Recognition of an SseB domain protein by a helical minibinder

A histidine in a loop, with an aspartate on either side, marks one edge of a binding site on the SseB protein N-terminal domain-containing protein from Actinomycetes. Beside it lies a leucine-rich surface bordered by further acidic residues.

The target sequence: MTDDANDGTTRAGNALHRLALDHDDSAALGALATSDVLVPDVSDPARDNGDARVVRLPVAEQPDGQQFVPTFTSERRLVDALPSVGRYRRVPLAALLRTWPAGDLMLAVDPGTEEGITLPAEGVRALAALAD

The starting minibinder, 87 residues long: SRFRSILAFAKRELEKIKASGKDSKRFERLIKRLEKSIEKYERMVKQFEAQEAAGEGSEPGAVTKKDLAAALVKILIIIGAMMELLN

Predicted complex (target, then binder):
């Protein structure tokens, strides 16, 4: 049981649950857009210098060549999906979306779960607009 | 416009999904939901473009870019869920 029910990642998880029940849930979509997610930390320790503001996108690849950034709404989901990842950061989803690179890079939230979603780059940009 | 390109993409995905031959009650409900969402988005795009052409995009009740973005994300979430059902 989390001690912080209004935690930004808890809010993201609740939003995903609500969207799984009703894809037209505008409030849930807005809540997701303004929530936090966990992002695997792929920063270069030599360049980190203790500056946690540097965020590097972890890119994974499907067997068909589709590229995506995995993000997670809880440590459990992150550890279950990526057991070898030793470090991760909690970031506002909006901050991640604002710097989304051009091209076909997809966003996955809780990939591999029933409630997880995957958005192509156009969906990422649209979601970013909702956080503004 | 970008919104029209995305509309064309969504329509193509709908056609691929309908052509898949998947037949379950959940799949049929999602197809109907997706069709209605795409129709709504198309009407919003047309209204948005008419408002822009007339210089009326700032008026109360006008369709905004934020309205279009919300409708689009909902469509893409449904498409993603249906693609997962197809494998």

All structures and binding effects described here are computed predictions, and experiments might show otherwise.

The binder initially lays its third helix across target Leu29, Leu119, Ala126, Leu127 and Leu130, reaching the histidine, His23. Its other helices contribute salt bridges. Each mutant is compared with the parent sequence, meaning the best design so far, and every substitution is in the binder.

The first mutant, p.Ala81Ser, alters a third-helix alanine that grazes target His23. Against the parent sequence, predicted binding is worse. Serine keeps the same marginal contact, so the contacts do not explain the loss.

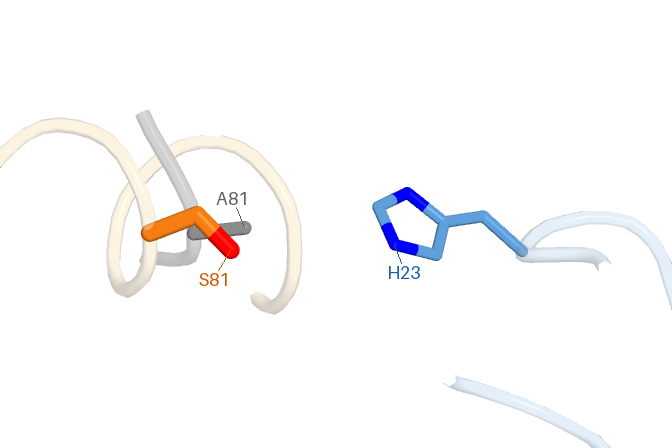
Binder p.Ala81Ser near target His23, with the old side chain gray, the new one orange and target residues blue. These views use one predicted model apiece and draw its polar contacts as dashes; some don't hold up in repeat predictions, and the text doesn't count them.

Binder Lys74, on the same helix, rests against target Leu29, forms a salt bridge with Asp24 and hydrogen-bonds to Ser26. The substitution p.Lys74Arg yields a binder predicted to grip far less firmly than the parent sequence. It cannot be placed reliably on the target. Since the charge is conserved, the bulkier guanidinium group may be the difficulty.

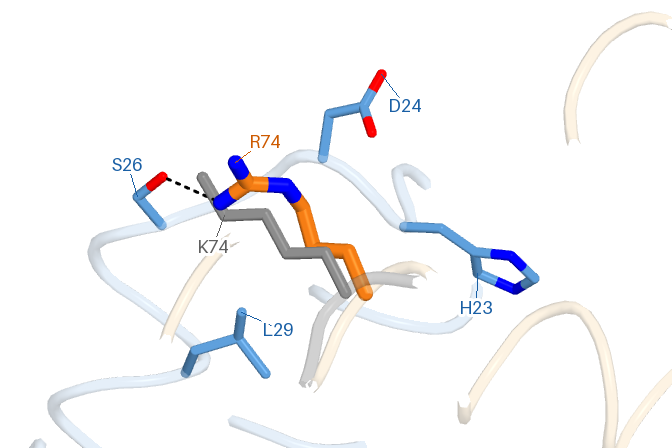
Binder p.Lys74Arg with target His23, Asp24, Ser26 and Leu29.

In the first helix, p.Arg2Ile replaces an arginine that pairs with target Glu122 and lies near the like charge of target Arg125. The probable effect is a large impairment. No dependable binding arrangement emerges. Loss of the salt bridge may contribute, as may a branched hydrophobic side chain in polar surroundings.

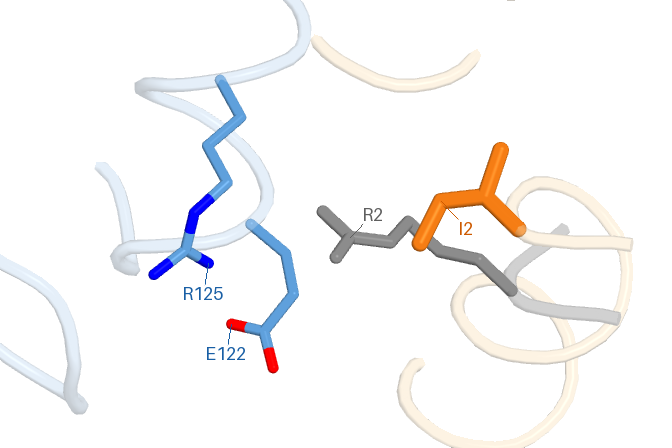
Binder p.Arg2Ile with target Glu122 and Arg125.

The substitution p.Lys74Thr removes the lysine that reaches target Asp24, Ser26 and Leu29. With it in place, the binder is predicted to outbind the parent sequence, and the change is carried forward. Threonine sits against target His23 and Asp24 and hydrogen-bonds to the His23 backbone, while binder Lys40 takes over the salt bridge to Asp24. A compact side chain probably fits this loop more comfortably than a long, charged one.

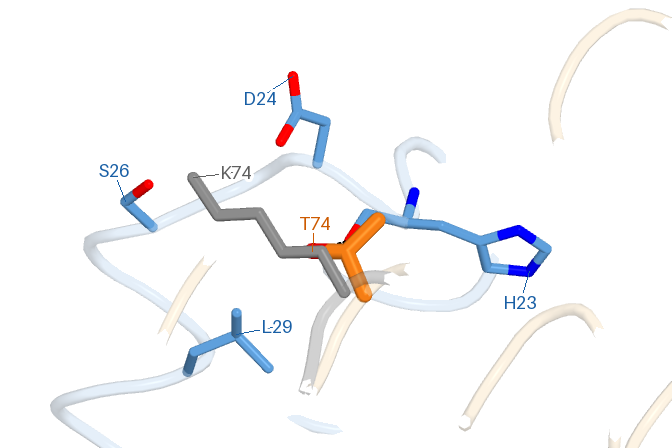
Binder p.Lys74Thr with target His23, Asp24, Ser26 and Leu29.

The next mutant combines p.Ile75Val and p.Ala81Lys, at third-helix positions with no lasting target contact in the current parent. If we introduce both, the prediction is tighter binding, and both join the parent sequence. Binder Val75 still makes no regular contact, but Lys81 hydrogen-bonds to the backbone of target Glu114 and Gly116. An ammonium group suits backbone carbonyls in an acidic loop, although this pairing cannot show which substitution is responsible.

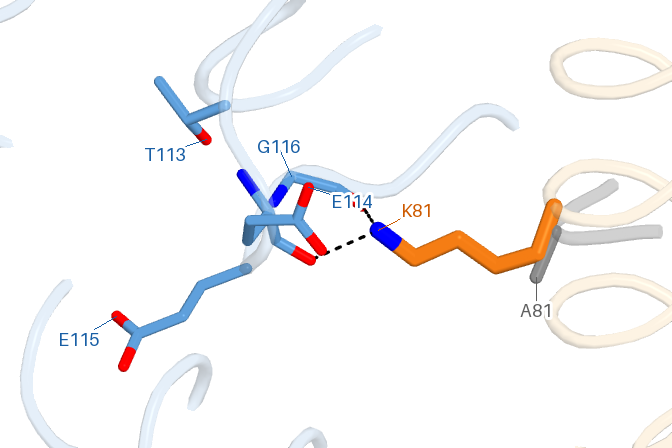
Binder p.Ala81Lys with target Thr113, Glu114, Glu115 and Gly116.

Binder Ile77 leans on target Ile117, and the binder's terminal Asn87 brushes target Gln62 and Asp64. For p.Ile77Val with p.Asn87Lys, the computed result is about equivalent to the parent sequence, which is retained. Valine still meets Ile117, and the lysine finds no regular partner. The hydrophobic contact apparently tolerates a slightly smaller side chain.

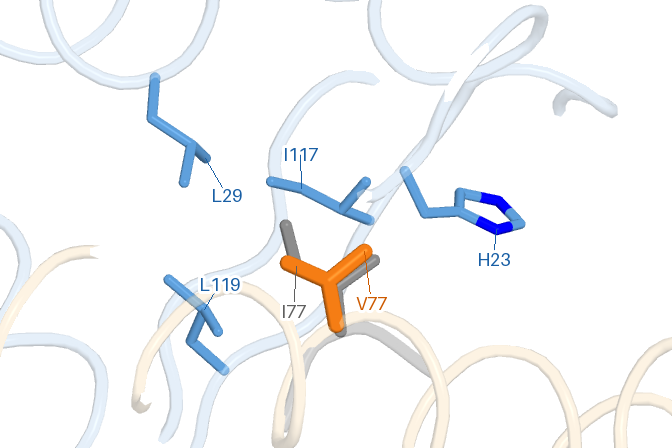
Binder p.Ile77Val with target His23, Leu29, Ile117 and Leu119.

In the second helix, p.Lys32Ala shortens a lysine that has no persistent contact with the target. It yields a binder expected to hold about as firmly as the parent sequence, and is not kept. Alanine is equally uninvolved. Elsewhere, binder Lys66 loses contact with target Asp132 at no evident cost.

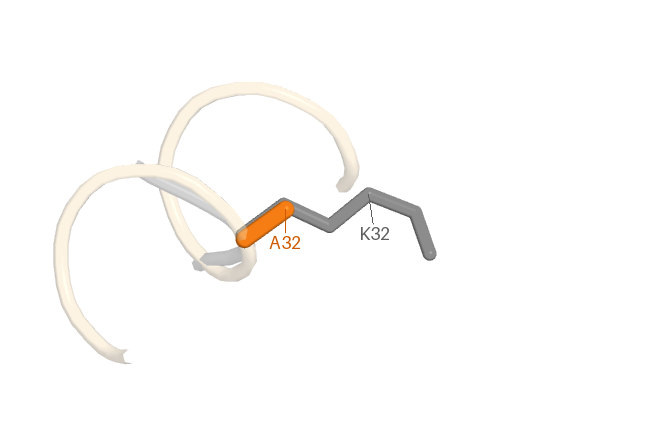
Binder p.Lys32Ala, with no target residue close enough to draw.

Binder Gly80, in the third helix, only skims target Thr118. For p.Gly80Ser, the prediction is a probable wash, and glycine stays. Serine rests on Thr118 and hydrogen-bonds to its backbone, and binder Ile77 gains contact with target Leu119. The new bond may do little more than repay the cost of taking water from the hydroxyl.

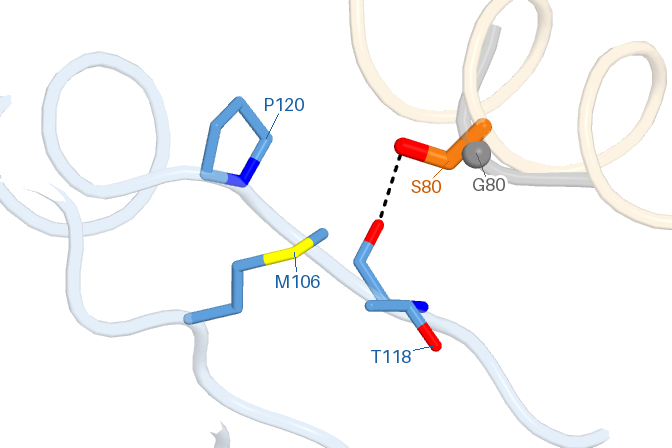
Binder p.Gly80Ser with target Met106, Thr118 and Pro120.

The pair p.Leu76Ala and p.Glu84Leu changes a third-helix leucine lying against target Pro120 and Glu122, and a glutamate hydrogen-bonded to target Thr118. With both in place, the modelled binder roughly matches the parent sequence, and neither is adopted. The new residues make only glancing contacts. Other contacts shift, with binder Phe9 settling on target Glu122 and binder Ile77 replacing Val73 against target Leu119, so repacking may offset the losses.

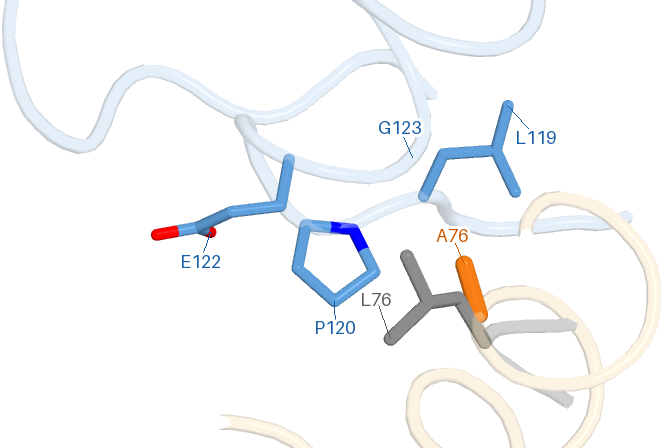
Binder p.Leu76Ala with target Leu119, Pro120, Glu122 and Gly123.

Binder Lys40, in the second helix, pairs with target Asp24, while Lys66, in the third, lies against target Asp132. If we introduce p.Lys40Tyr and p.Lys66Ser, predicted binding becomes far looser. Tyrosine has no stable contact, and serine scarcely reaches target Leu130. Removing positive charge beside an acidic surface, including the salt bridge, is a plausible cause, but the damage cannot be assigned to either substitution alone.

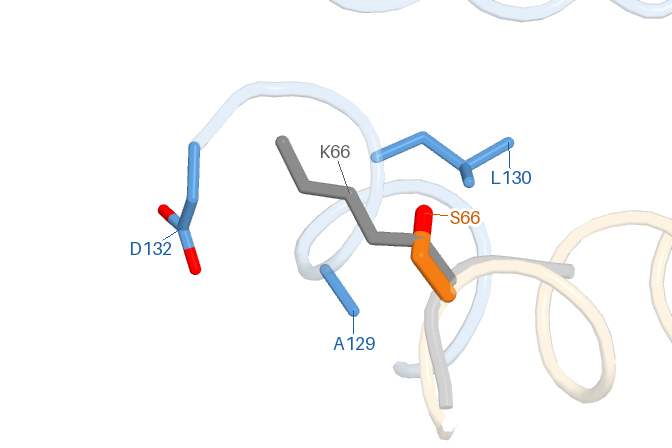
Binder p.Lys66Ser with target Ala129, Leu130 and Asp132.

The substitution p.Lys81Ser replaces the lysine bonded to the backbone of target Glu114 and Gly116. Compared with the parent sequence, computed binding is worse. Serine loses those bonds and merely grazes target Thr118, presumably being too short to reach the loop. Because binder Val75 is unchanged, this supports a contribution from the lysine itself, though serine also fares worse than alanine here.

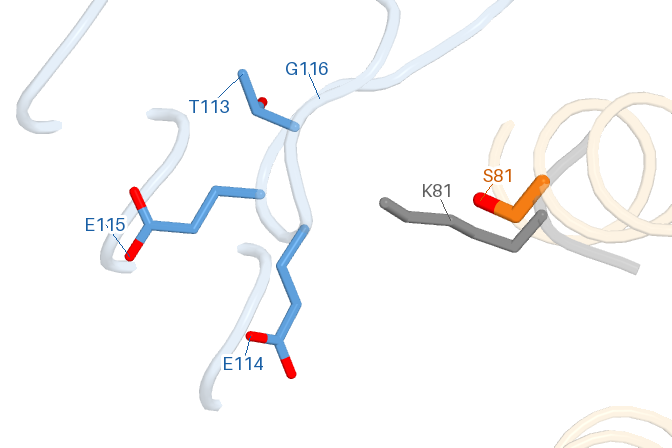
Binder p.Lys81Ser with target Thr113, Glu114, Glu115 and Gly116.

Binder Val73 nestles among target Leu29, Leu119, Ala126 and Leu127, and binder Lys66 touches target Asp132. Together, p.Lys66Asp and p.Val73Glu yield a binder predicted to grip far less firmly than the parent sequence. No trustworthy structure of the complex results. Burying a carboxylate among leucines is likely to be costly, and so is bringing one aspartate near another. Either or both could be responsible.

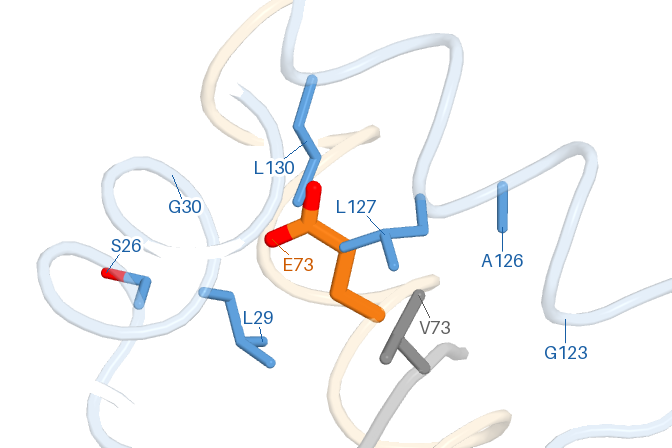
Binder p.Val73Glu laid onto the parent's pose, with target Leu29, Ala126, Leu127 and Leu130.

The substitution p.Arg2Asn returns to the first-helix arginine, which in this parent lies near target Arg125 without a steady salt bridge. The predicted effect is negligible, and arginine stays. Asparagine makes no lasting contact, so positive charge seems dispensable here. The contrast with isoleucine could reflect either asparagine's polarity or the changed parent sequence.

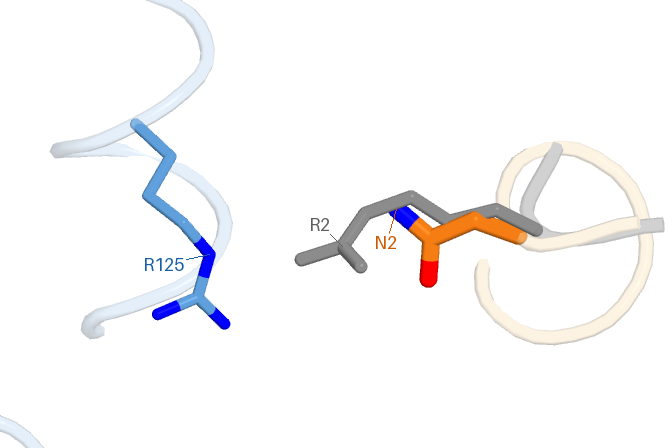
Binder p.Arg2Asn with target Arg125.

Binder Thr74 touches target His23 and bonds to its backbone. With p.Thr74Pro in place, the binder is expected to perform much like the parent sequence, which keeps threonine. Proline lacks the hydrogen bond but fits against target His23 and Leu29. Tolerance of a residue that often strains helices suggests that compactness matters more here than the hydroxyl.

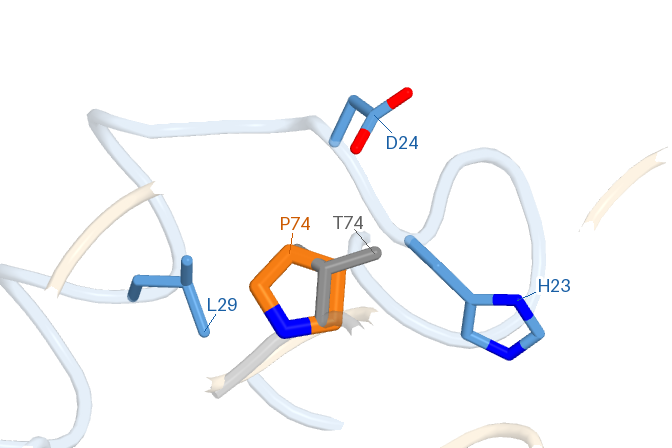
Binder p.Thr74Pro with target His23, Asp24 and Leu29.

Binder Glu84 hydrogen-bonds to target Thr118. If we introduce p.Glu84Asn, modelled binding holds about steady, and the parent sequence stands. Asparagine only brushes target Gln62 and Thr118, while binder Lys81 gains contact with target His23. As in the mutant with leucine here, the glutamate's bond appears expendable.

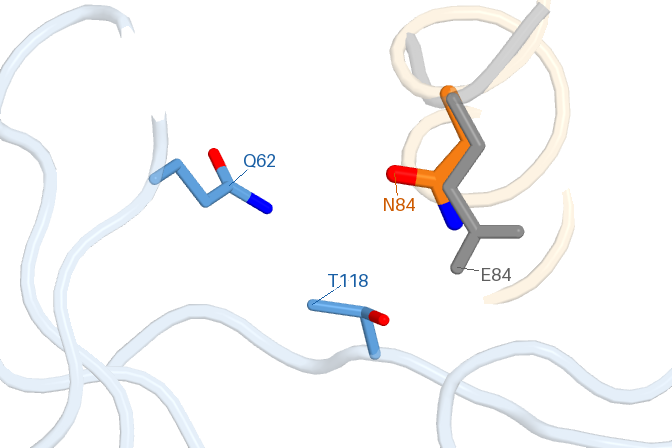
Binder p.Glu84Asn with target Gln62 and Thr118.

In the third helix, p.Ala69Met and p.Leu72Tyr enlarge residues that both rest on target Ala126, the alanine also meeting target Leu130. Against the parent sequence, predicted binding is worse. Methionine keeps Ala126 but loses Leu130, and tyrosine lies on target Glu122 instead of Ala126. Their combined bulk may hinder close packing of the helices, though the separate effects are unknown.

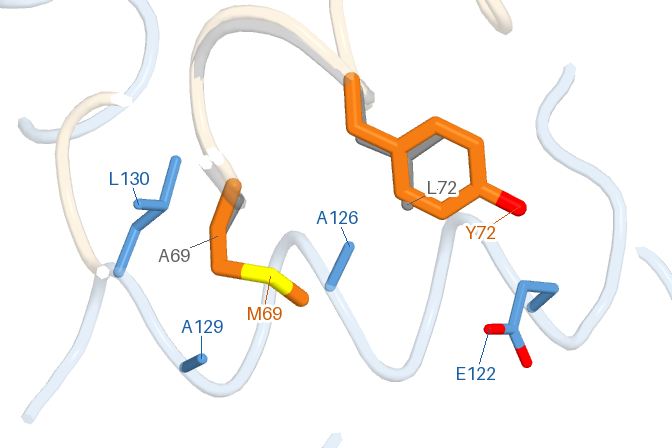
Binder p.Ala69Met and p.Leu72Tyr with target Glu122, Ala126, Ala129 and Leu130.

The single substitution p.Ala69Ile alters the same alanine beside target Ala126 and Leu130. It yields a binder predicted to grip about as firmly as the parent sequence, and is not retained. Isoleucine preserves these contacts and adds target Ala129, while binder Ala70 loses Leu130. The position evidently has room for a larger side chain, with gains and losses perhaps cancelling.

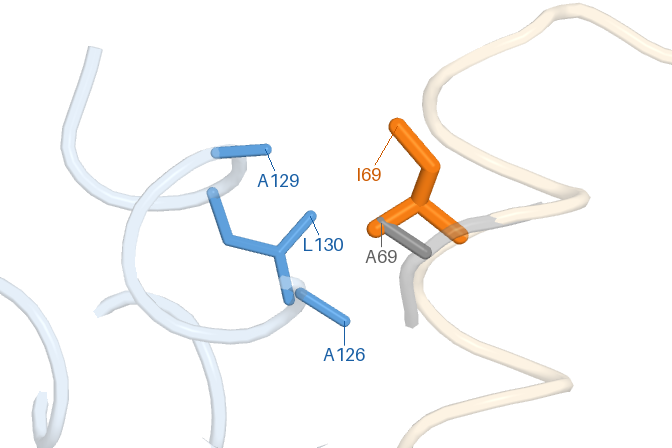
Binder p.Ala69Ile with target Ala126, Ala129 and Leu130.

Binder Arg33, in the second helix, pairs with target Asp22 in the starting design but now only grazes His23. Reversing its charge with p.Arg33Glu gives a predicted improvement, which is carried forward. Glutamate hydrogen-bonds to target His23, and binder Leu72 gains contact with target Glu122. A carboxylate readily accepts a hydrogen bond from imidazole, which may explain its success despite the acidic neighbours.

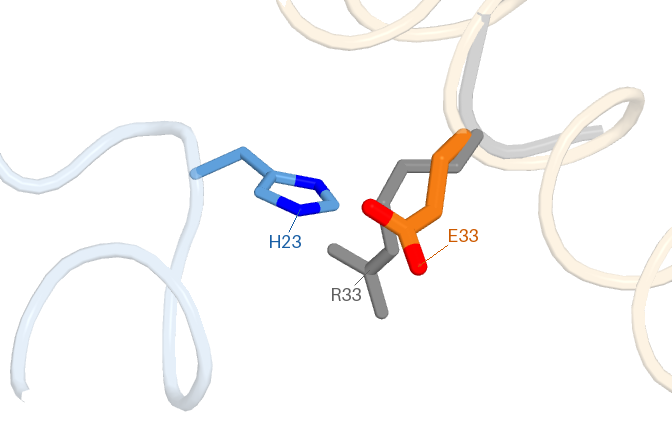
Binder p.Arg33Glu with target His23.

The best design overall carries p.Arg33Glu, p.Lys74Thr, p.Ile75Val and p.Ala81Lys. It is predicted to bind far better than the starting design, and its interface is modelled with confidence.

Its sequence: SRFRSILAFAKRELEKIKASGKDSKRFERLIKELEKSIEKYERMVKQFEAQEAAGEGSEPGAVTKKDLAAALVTVLIIIGKMMELLN

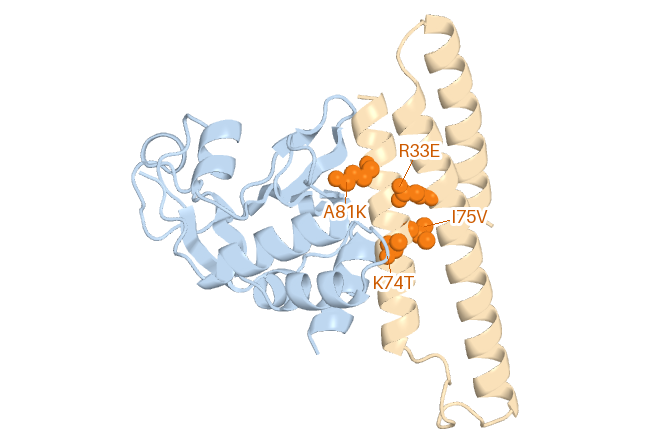
The whole final complex, with the target pale blue, the binder pale orange and side chains that differ from the start as orange spheres.

For this target, the predictions favor a helix with a hydrophobic face of modest bulk. Binder Val73 sits at its centre among the target's leucines, supported by binder Ala69, Ala70, Leu72, Leu76, Ile77 and Ile78. Position 74 does best with a compact residue against target His23. Around this core, the favored polar groups are a glutamate at binder position 33 for that histidine, a lysine at 81 long enough to reach the backbone of target Glu114 and Gly116, and lysines at 40 and 66, whose separate roles are unresolved, near target Asp24 and Asp132. Binder Arg2 and Arg26 add salt bridges to target Glu122 and Glu114 in the final model.

The predictions disfavor long basic side chains at binder position 74, serine at 81 and, at least in the starting design, isoleucine at 2. They also disfavor acidic residues at 66 and 73 together, joint loss of the lysines at 40 and 66, and methionine at 69 combined with tyrosine at 72. Extra contacts at 69 or 80 bring no predicted gain, so an added contact does not by itself make a better design.